# Mutating a minibinder against a Bacteroidota AraC family regulator

Our target was an AraC family transcriptional regulator from Bacteroidota, possibly a single domain of it.

Target sequence: MKESNTLNPTKKIILSFYTIMEERELYLDENFSDKSLASLCGCSLKELDRFSLEEFGLTASGIISMYREQHC

Starting minibinder: KIIFFIKLSFIMVKNRKTTDNTKEIFLVMIELIKHRVVKHLKEKGNEEKAKEVIKETKKYKKEIEEEDAEKRKKTMKRFLKNVMKILNQ

Modelled complex:
Amino acid sequence: MKESNTLNPTKKIILSFYTIMEERELYLDENFSDKSLASLCGCSLKELDRFSLEEFGLTASGIISMYREQHC
Amino acid sequence: KIIFFIKLSFIMVKNRKTTDNTKEIFLVMIELIKHRVVKHLKEKGNEEKAKEVIKETKKYKKEIEEEDAEKRKKTMKRFLKNVMKILNQ
């Protein structure tokens, strides 16, 4: 079994996503990427993109772009 | 920016499939929404509205805990509508 934490991956991602995007506002850093977000959320980019598509209908990169546009 | 966060929350609720974890996910979402909105209202000096959001949070968490799974999405949407209403007062 390769994924020991599959029972509540969505909760973990939601908590991390909120902290990174709403509190730390890391999307303002021009070097911040979907890979950065995945790493900080503790998941693969593939897992982050699946979460993003299921919850928002966008890729992780698309969500980051939305946050950047809404800030500016 | 708070309006963007609330709209994003609506999208998450709309897209959320009913699974074994959905109750827990909605309870987490309610707490995060409360935290963000209360912080915003207190920064603007709106302590009375912040107290109202806290009261709404307690009510809706209890409702999510006690109701049938098929009703939770509608309950979450109603929570978000009420939070938006408080923000726009």
């Amino acid at each position: 079994m390769k994924e020991s934490n599959t029972l509540n991956p969505t909760k973990k991602i939601i908590l991390s996503f909120y902290t990174i995007m709403e509190e730390r506002e890391l999307y303002l850093d021009e070097n911040f990427s979907d890979k950065s977000l995945a790493s900080l959320c503790g998941c693969s980019l593939k897992e982050l993109d699946r979460f993003s598509l299921e919850e928002f209908g966008l890729t992780a990169s698309g969500i980051i772009s939305m946050y950047r546009e809404q800030h500016c | 920016k708070i309006i963007f966060f609330i709209k994003l929350s609506f999208i998450m609720v709309k897209n959320r499939k009913t699974t074994d974890n959905t109750k827990e996910i909605f309870l987490v979402m309610i707490e995060l929404i409360k935290h963000r909105v209360v912080k915003h209202l207190k920064e603007k000096g709106n302590e009375e509205k912040a107290k109202e959001v806290i009261k709404e949070t307690k009510k809706y968490k209890k409702e999510i805990e006690e109701e049938d799974a098929e009703k939770r999405k509608k309950t979450m949407k109603r929570f978000l509508k009420n939070v938006m209403k408080i923000l726009n007062q």

Every structure and effect you will meet here was predicted by computer, and none was confirmed by experiment.

## Mutant 1

F5→Y, N15→Q, V28→I and R36→S in the starting design, our first template: probable severe impairment. The mutant could not be placed reliably on the target. In the template, binder F5 and R36 had met target Y18 and E22, binder V28 had touched target K11 and L15, and binder N15 had hydrogen-bonded to the backbone of target E55. We could not single out any one mutation.

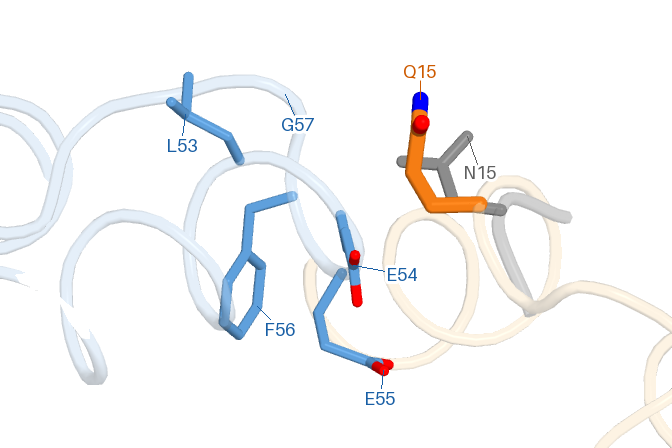
N15→Q near target E54, E55 and F56, with the old side chain gray, the new one orange and target residues blue. Dashes in these pictures mark polar contacts in a single prediction; the text goes by what most predictions agree on, which may be fewer bonds.

## Mutant 2

The binder bearing F4→M, L8→T, R16→E and V28→I greatly underperformed the template in the prediction, and its position was uncertain. Binder F4 had rested against target M66, Y67 and Q70, and binder L8 against target F56 and Y67. Binder R16 had formed a salt bridge with target E55, which a glutamate might repel, though the other mutations could also have mattered.

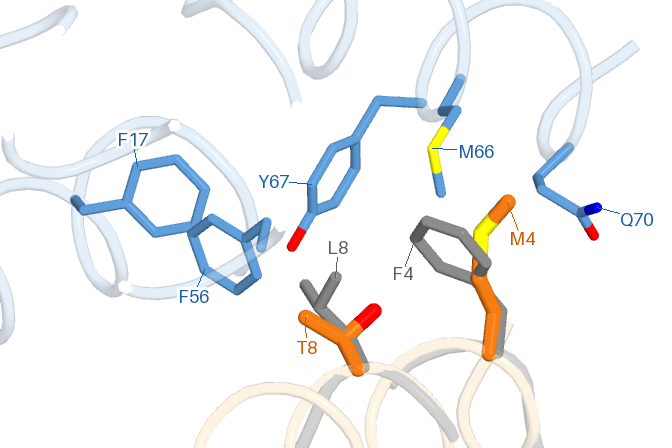
F4→M and L8→T, laid onto the template's pose, near target F56, M66, Y67 and Q70.

## Mutant 3

With F5→W adopted, the target was expected to be held far more weakly. Here we had just one mutation, and it left no dependable binding arrangement. The phenylalanine, in the binder's first helix, had lain against target Y18 and E22. Tryptophan is aromatic too, so perhaps its larger ring simply did not fit.

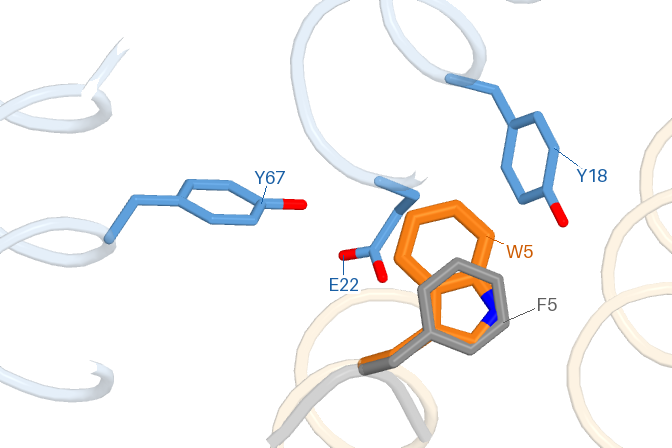
F5→W, laid onto the template's pose, near target Y18, E22 and Y67.

## Mutant 4

The M12→G mutant, modelled with the target, seemed a much weaker binder. Binder M12 had reached from the first helix to target I14, E55 and F56, and without it the model found no convincing complex. Glycine removes that nonpolar side chain and also tends to loosen helices, so either effect could have contributed.

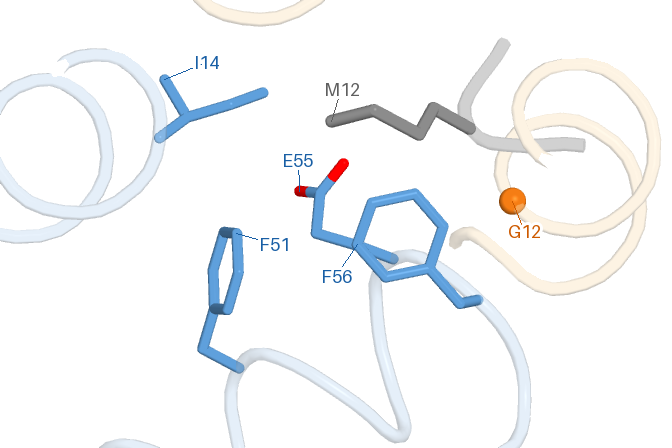
M12→G beside target I14, F51, E55 and F56.

## Mutant 5

I2→V strengthened predicted binding, and this mutant became the template. Neither side chain, near the start of the first helix, kept up contact with the target. Some way off, binder E24 gained a hydrogen bond to target N8, but the contacts did not explain how shortening residue 2 helped.

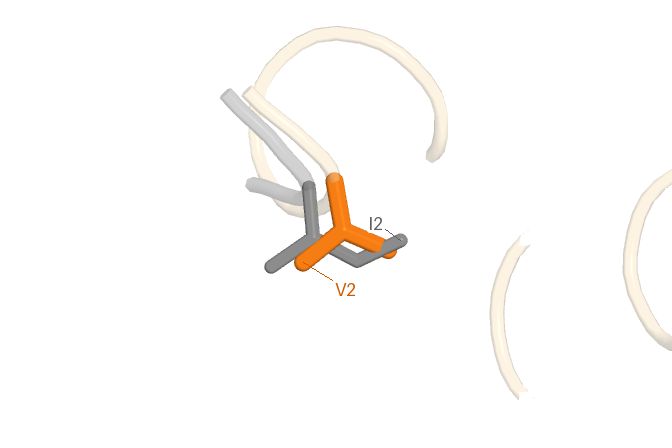
I2→V, with no target residue close enough to be drawn.

## Mutant 6

M12→F at the interface: probable impairment. Now, the ring kept the methionine's contacts with target I14, E55 and F56, and even added target F51. But binder N21 lost touch with target N8. A rigid ring may have sat less comfortably than flexible methionine, so reaching an extra neighbor was no guarantee. We stayed with the template.

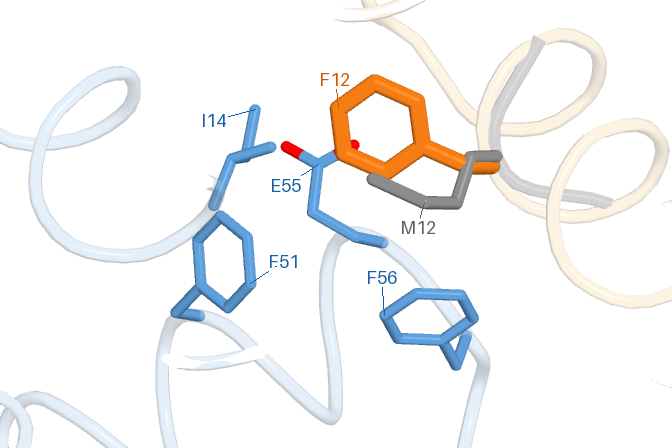
M12→F among target I14, F51, E55 and F56.

## Mutant 7

The binder bearing L8→R, E24→D, L32→D and E65→A fell far below the template in the prediction, with no trustworthy placement. Binder L8 had nestled against target F17, F56 and Y67, and binder L32 against target L15 and Y18, so charging these leucines was plausibly costly. Shortening binder E24 might also have strained its salt bridge to target K11. Binder E65 had no lasting contact to lose.

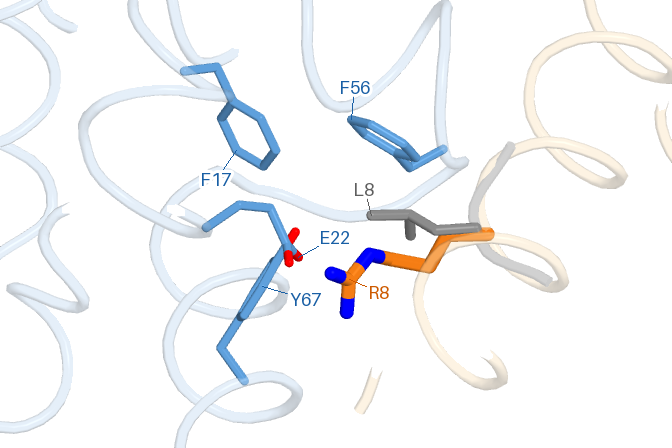
L8→R, laid onto the template's pose, near target F17, F56 and Y67.

## Mutant 8

With K1→Q, L8→E, E24→R and E65→F adopted, the predicted hold on the target was weaker. The binder sat differently. Its E8 made none of the leucine's aromatic contacts, and its R24 lay against target I14, L15 and Y18, giving up the bonds to target N8 and K11. Binder Q1 and F65 had no stable partners. Losing both a nonpolar contact and a charge pair may have encouraged the move.

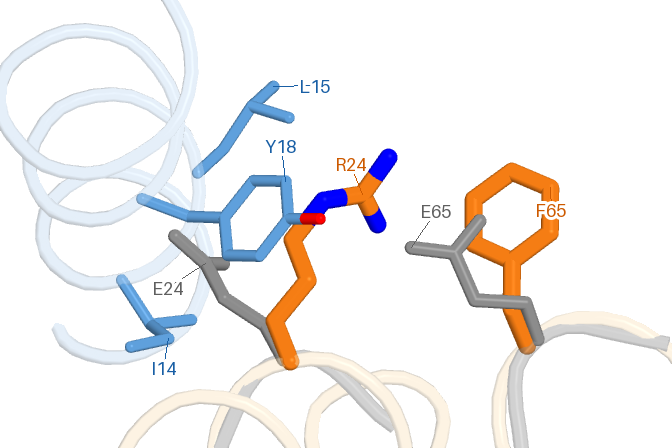
E24→R and E65→F, with the old binder laid onto the new pose and target I14, L15 and Y18 drawn.

## Mutant 9

The mutant with F4→T, I11→H, R36→G and I54→K, modelled in complex, seemed a stronger binder and became the template. Binder T4 still met target M66, Y67 and Q70. Binder H11 kept target F56 and extended to target L58 and M66. Binder G36 gave up the salt bridge to target E22 but retained a backbone hydrogen bond to target Y18, while binder residue 54 stayed out of contact.

The neighbors adjusted too. Binder K7 gained a hydrogen bond to target Q70, binder L8 traded target Y67 for I63, and binder N15 switched its hydrogen bond from the backbone of target E55 to that of F56. The first helix may have settled more snugly, but the credit belonged to the whole set.

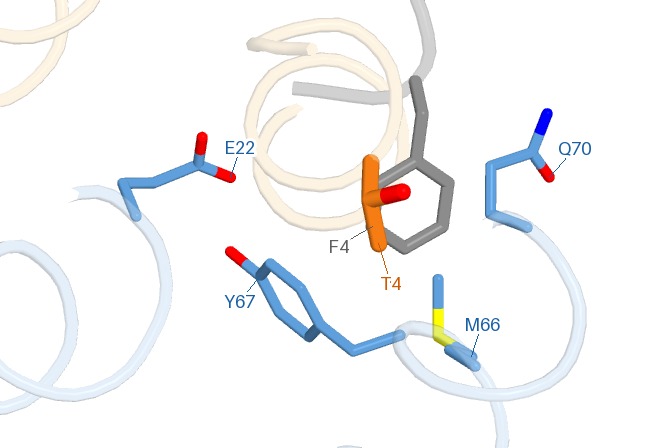
F4→T beside target M66, Y67 and Q70.

## Mutant 10

K1→S strengthened predicted binding, and we carried it forward. At the binder's very tip, lysine had only grazed target E22 and E25. Serine brushed target E22, Y27, Y67 and Q70 just as lightly. A small residue might suit this edge, although such faint contacts offered no firm explanation.

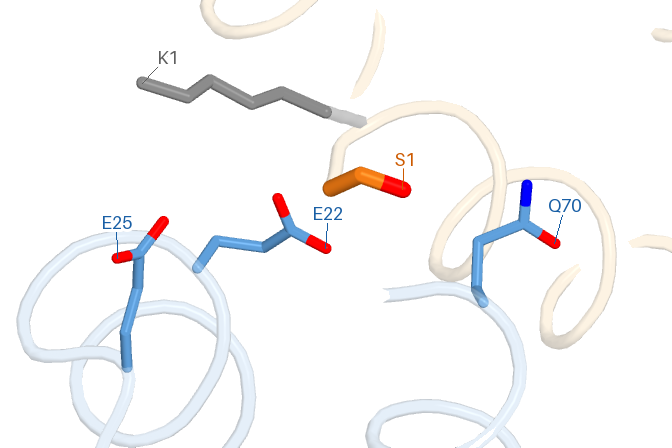
K1→S near target E22, E25 and Q70.

## Mutant 11

I25→T in the binder's second helix: probable impairment. Isoleucine had leaned on target T10, whereas the smaller, more polar threonine only skimmed target T10, I14 and E55. Binder E24 lost its salt bridge to target K11, and binder N15 moved its hydrogen bonding from the backbone of target F56 to that of L53 and E54. The isoleucine's bulk may have helped keep both helices aligned.

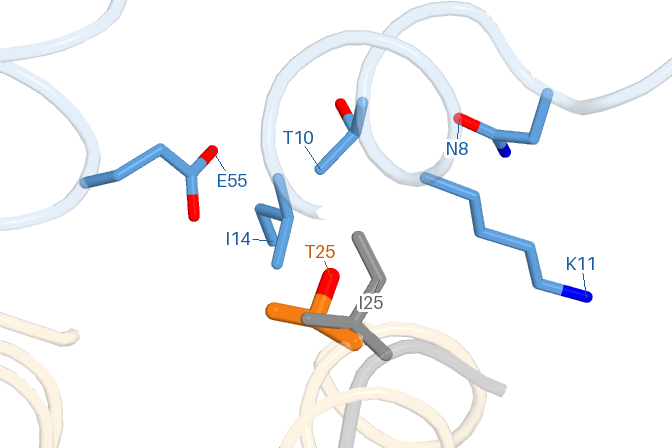
I25→T near target T10, K11, I14 and E55.

## Mutant 12

The binder bearing S1→K, V2→Y, M12→Y and M29→I was predicted to underperform the template by a wide margin. Binder K1 formed a salt bridge with target E25, but binder Y2 lost the backbone hydrogen bond that valine had by then made to target E22. Binder I29 kept target I14. Binder Y12 spread beyond target I14 and F56 to T10 and E55, while binder N15 left target G57. Crowding at residue 12 was one possible cause among several.

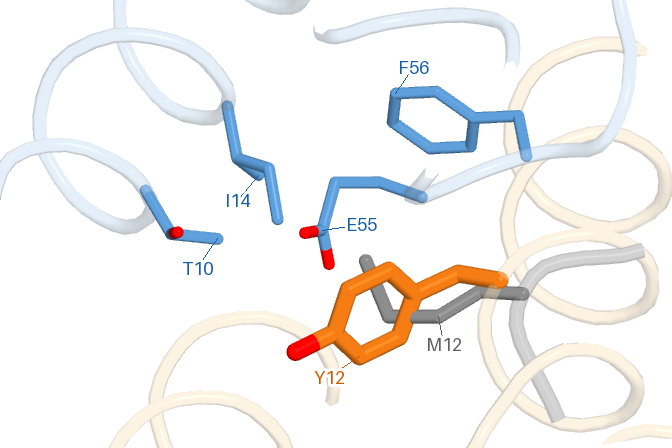
M12→Y among target T10, I14, E55 and F56.

## Mutant 13

With M12→F adopted in this later template, the target was expected to be held far more weakly. The phenylalanine added contacts with target T10 and E55, including a hydrogen bond between backbones. Meanwhile binder N15 lost its hydrogen bond to the backbone of target F56 and its contact with target G57. The ring apparently made its new contacts at a neighbor's expense.

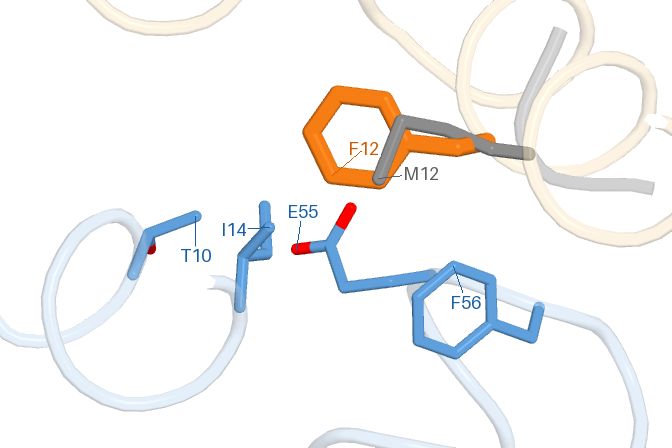
M12→F beside target T10, I14, E55 and F56.

## Mutant 14

The R16→H mutant, modelled with the target, seemed a much weaker binder. From the loop after the first helix, arginine had formed a salt bridge with target E55. Histidine, shorter and mostly uncharged, made no lasting contact, and binder N15 again lost its bond to the backbone of target F56. Both reach and charge probably mattered here.

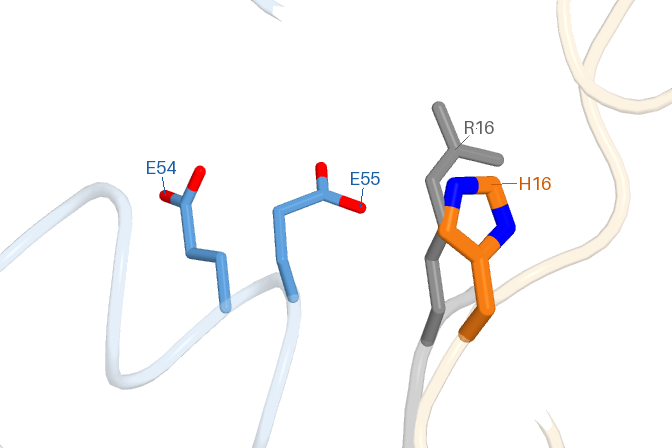
R16→H near target E54 and E55.

## Mutant 15

V2→T, T4→V, M12→V and E24→H together greatly weakened predicted binding. Binder residues 2 and 4 kept their partners. However, binder V12 no longer reached target I14, though it met target E55 and F56, and binder H24 lost the salt bridge to target K11. Binder H11 also let go of target L58 and M66, and binder K7 lost its hydrogen bond to target Q70. These losses suggested a broadly disturbed fit, with no single cause isolated.

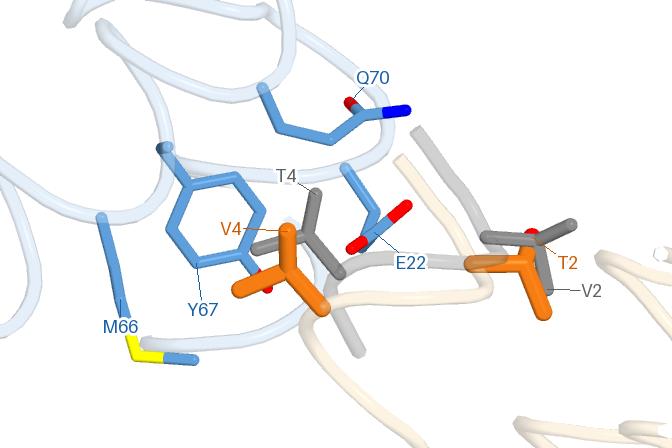
T4→V and V2→T near target E22, M66, Y67 and Q70.

## Mutant 16

V2→A, K7→L, L8→A and R16→K combined: probable severe impairment. The model could not settle where this mutant belonged. Leucine could not reproduce the side-chain hydrogen bond from binder K7 to target Q70, and alanine offered less surface than binder L8 had to target F56 and I63. Lysine kept the charge at binder residue 16, but we could not judge it separately.

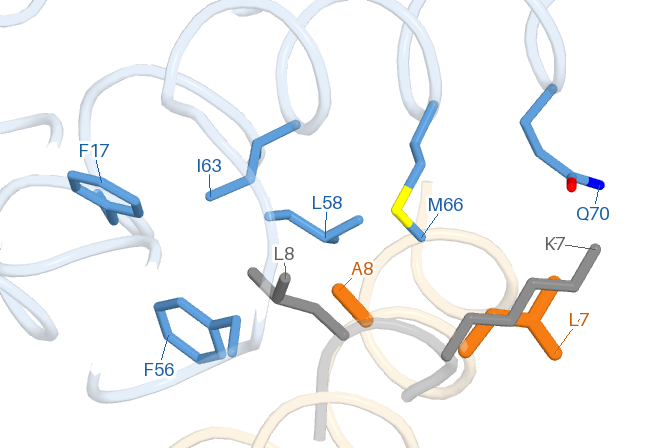
L8→A and K7→L, laid onto the template's pose, near target F56, I63, M66 and Q70.

## What this target wants from a binder

The best design was mutant 10, carrying K1→S, I2→V, F4→T, I11→H, R36→G and I54→K. Its modelled interface was confident, and it was predicted to bind far better than the start.

Final sequence: SVITFIKLSFHMVKNRKTTDNTKEIFLVMIELIKHGVVKHLKEKGNEEKAKEVKKETKKYKKEIEEEDAEKRKKTMKRFLKNVMKILNQ

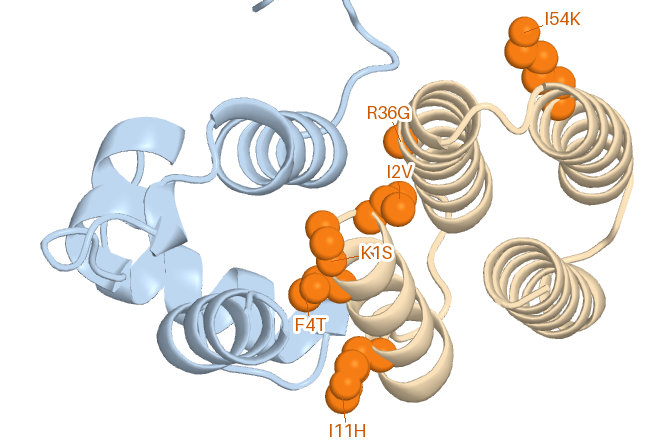
The whole final complex, with the target pale blue, the binder pale orange and side chains that differ from the start as orange spheres.

So, what did the predictions favor? On the binder's first helix, they favored phenylalanine at 5 against target Y18 and E22, and flexible methionine at 12 against target I14 and F56. Binder L8 and H11 completed the cover over target F56, and binder I25, V28, M29 and L32 lined the target's stretch from T10 to Y18 with nonpolar side chains.

Around that core, they favored long, charged side chains, with binder R16 paired to target E55 and binder E24 to target K11. Binder N15 and K7 supplied hydrogen bonds to target F56 and Q70. Smaller residues suited binder positions 1 and 2 and, as part of a set, 4 and 36.

They disfavored tryptophan at binder position 5, glycine or phenylalanine at 12, histidine at 16 and threonine at 25. Every replacement of binder L8 or E24 also scored worse, though always alongside other mutations. Above all, the predictions favored preserving this fit over adding bulk to reach further across the target.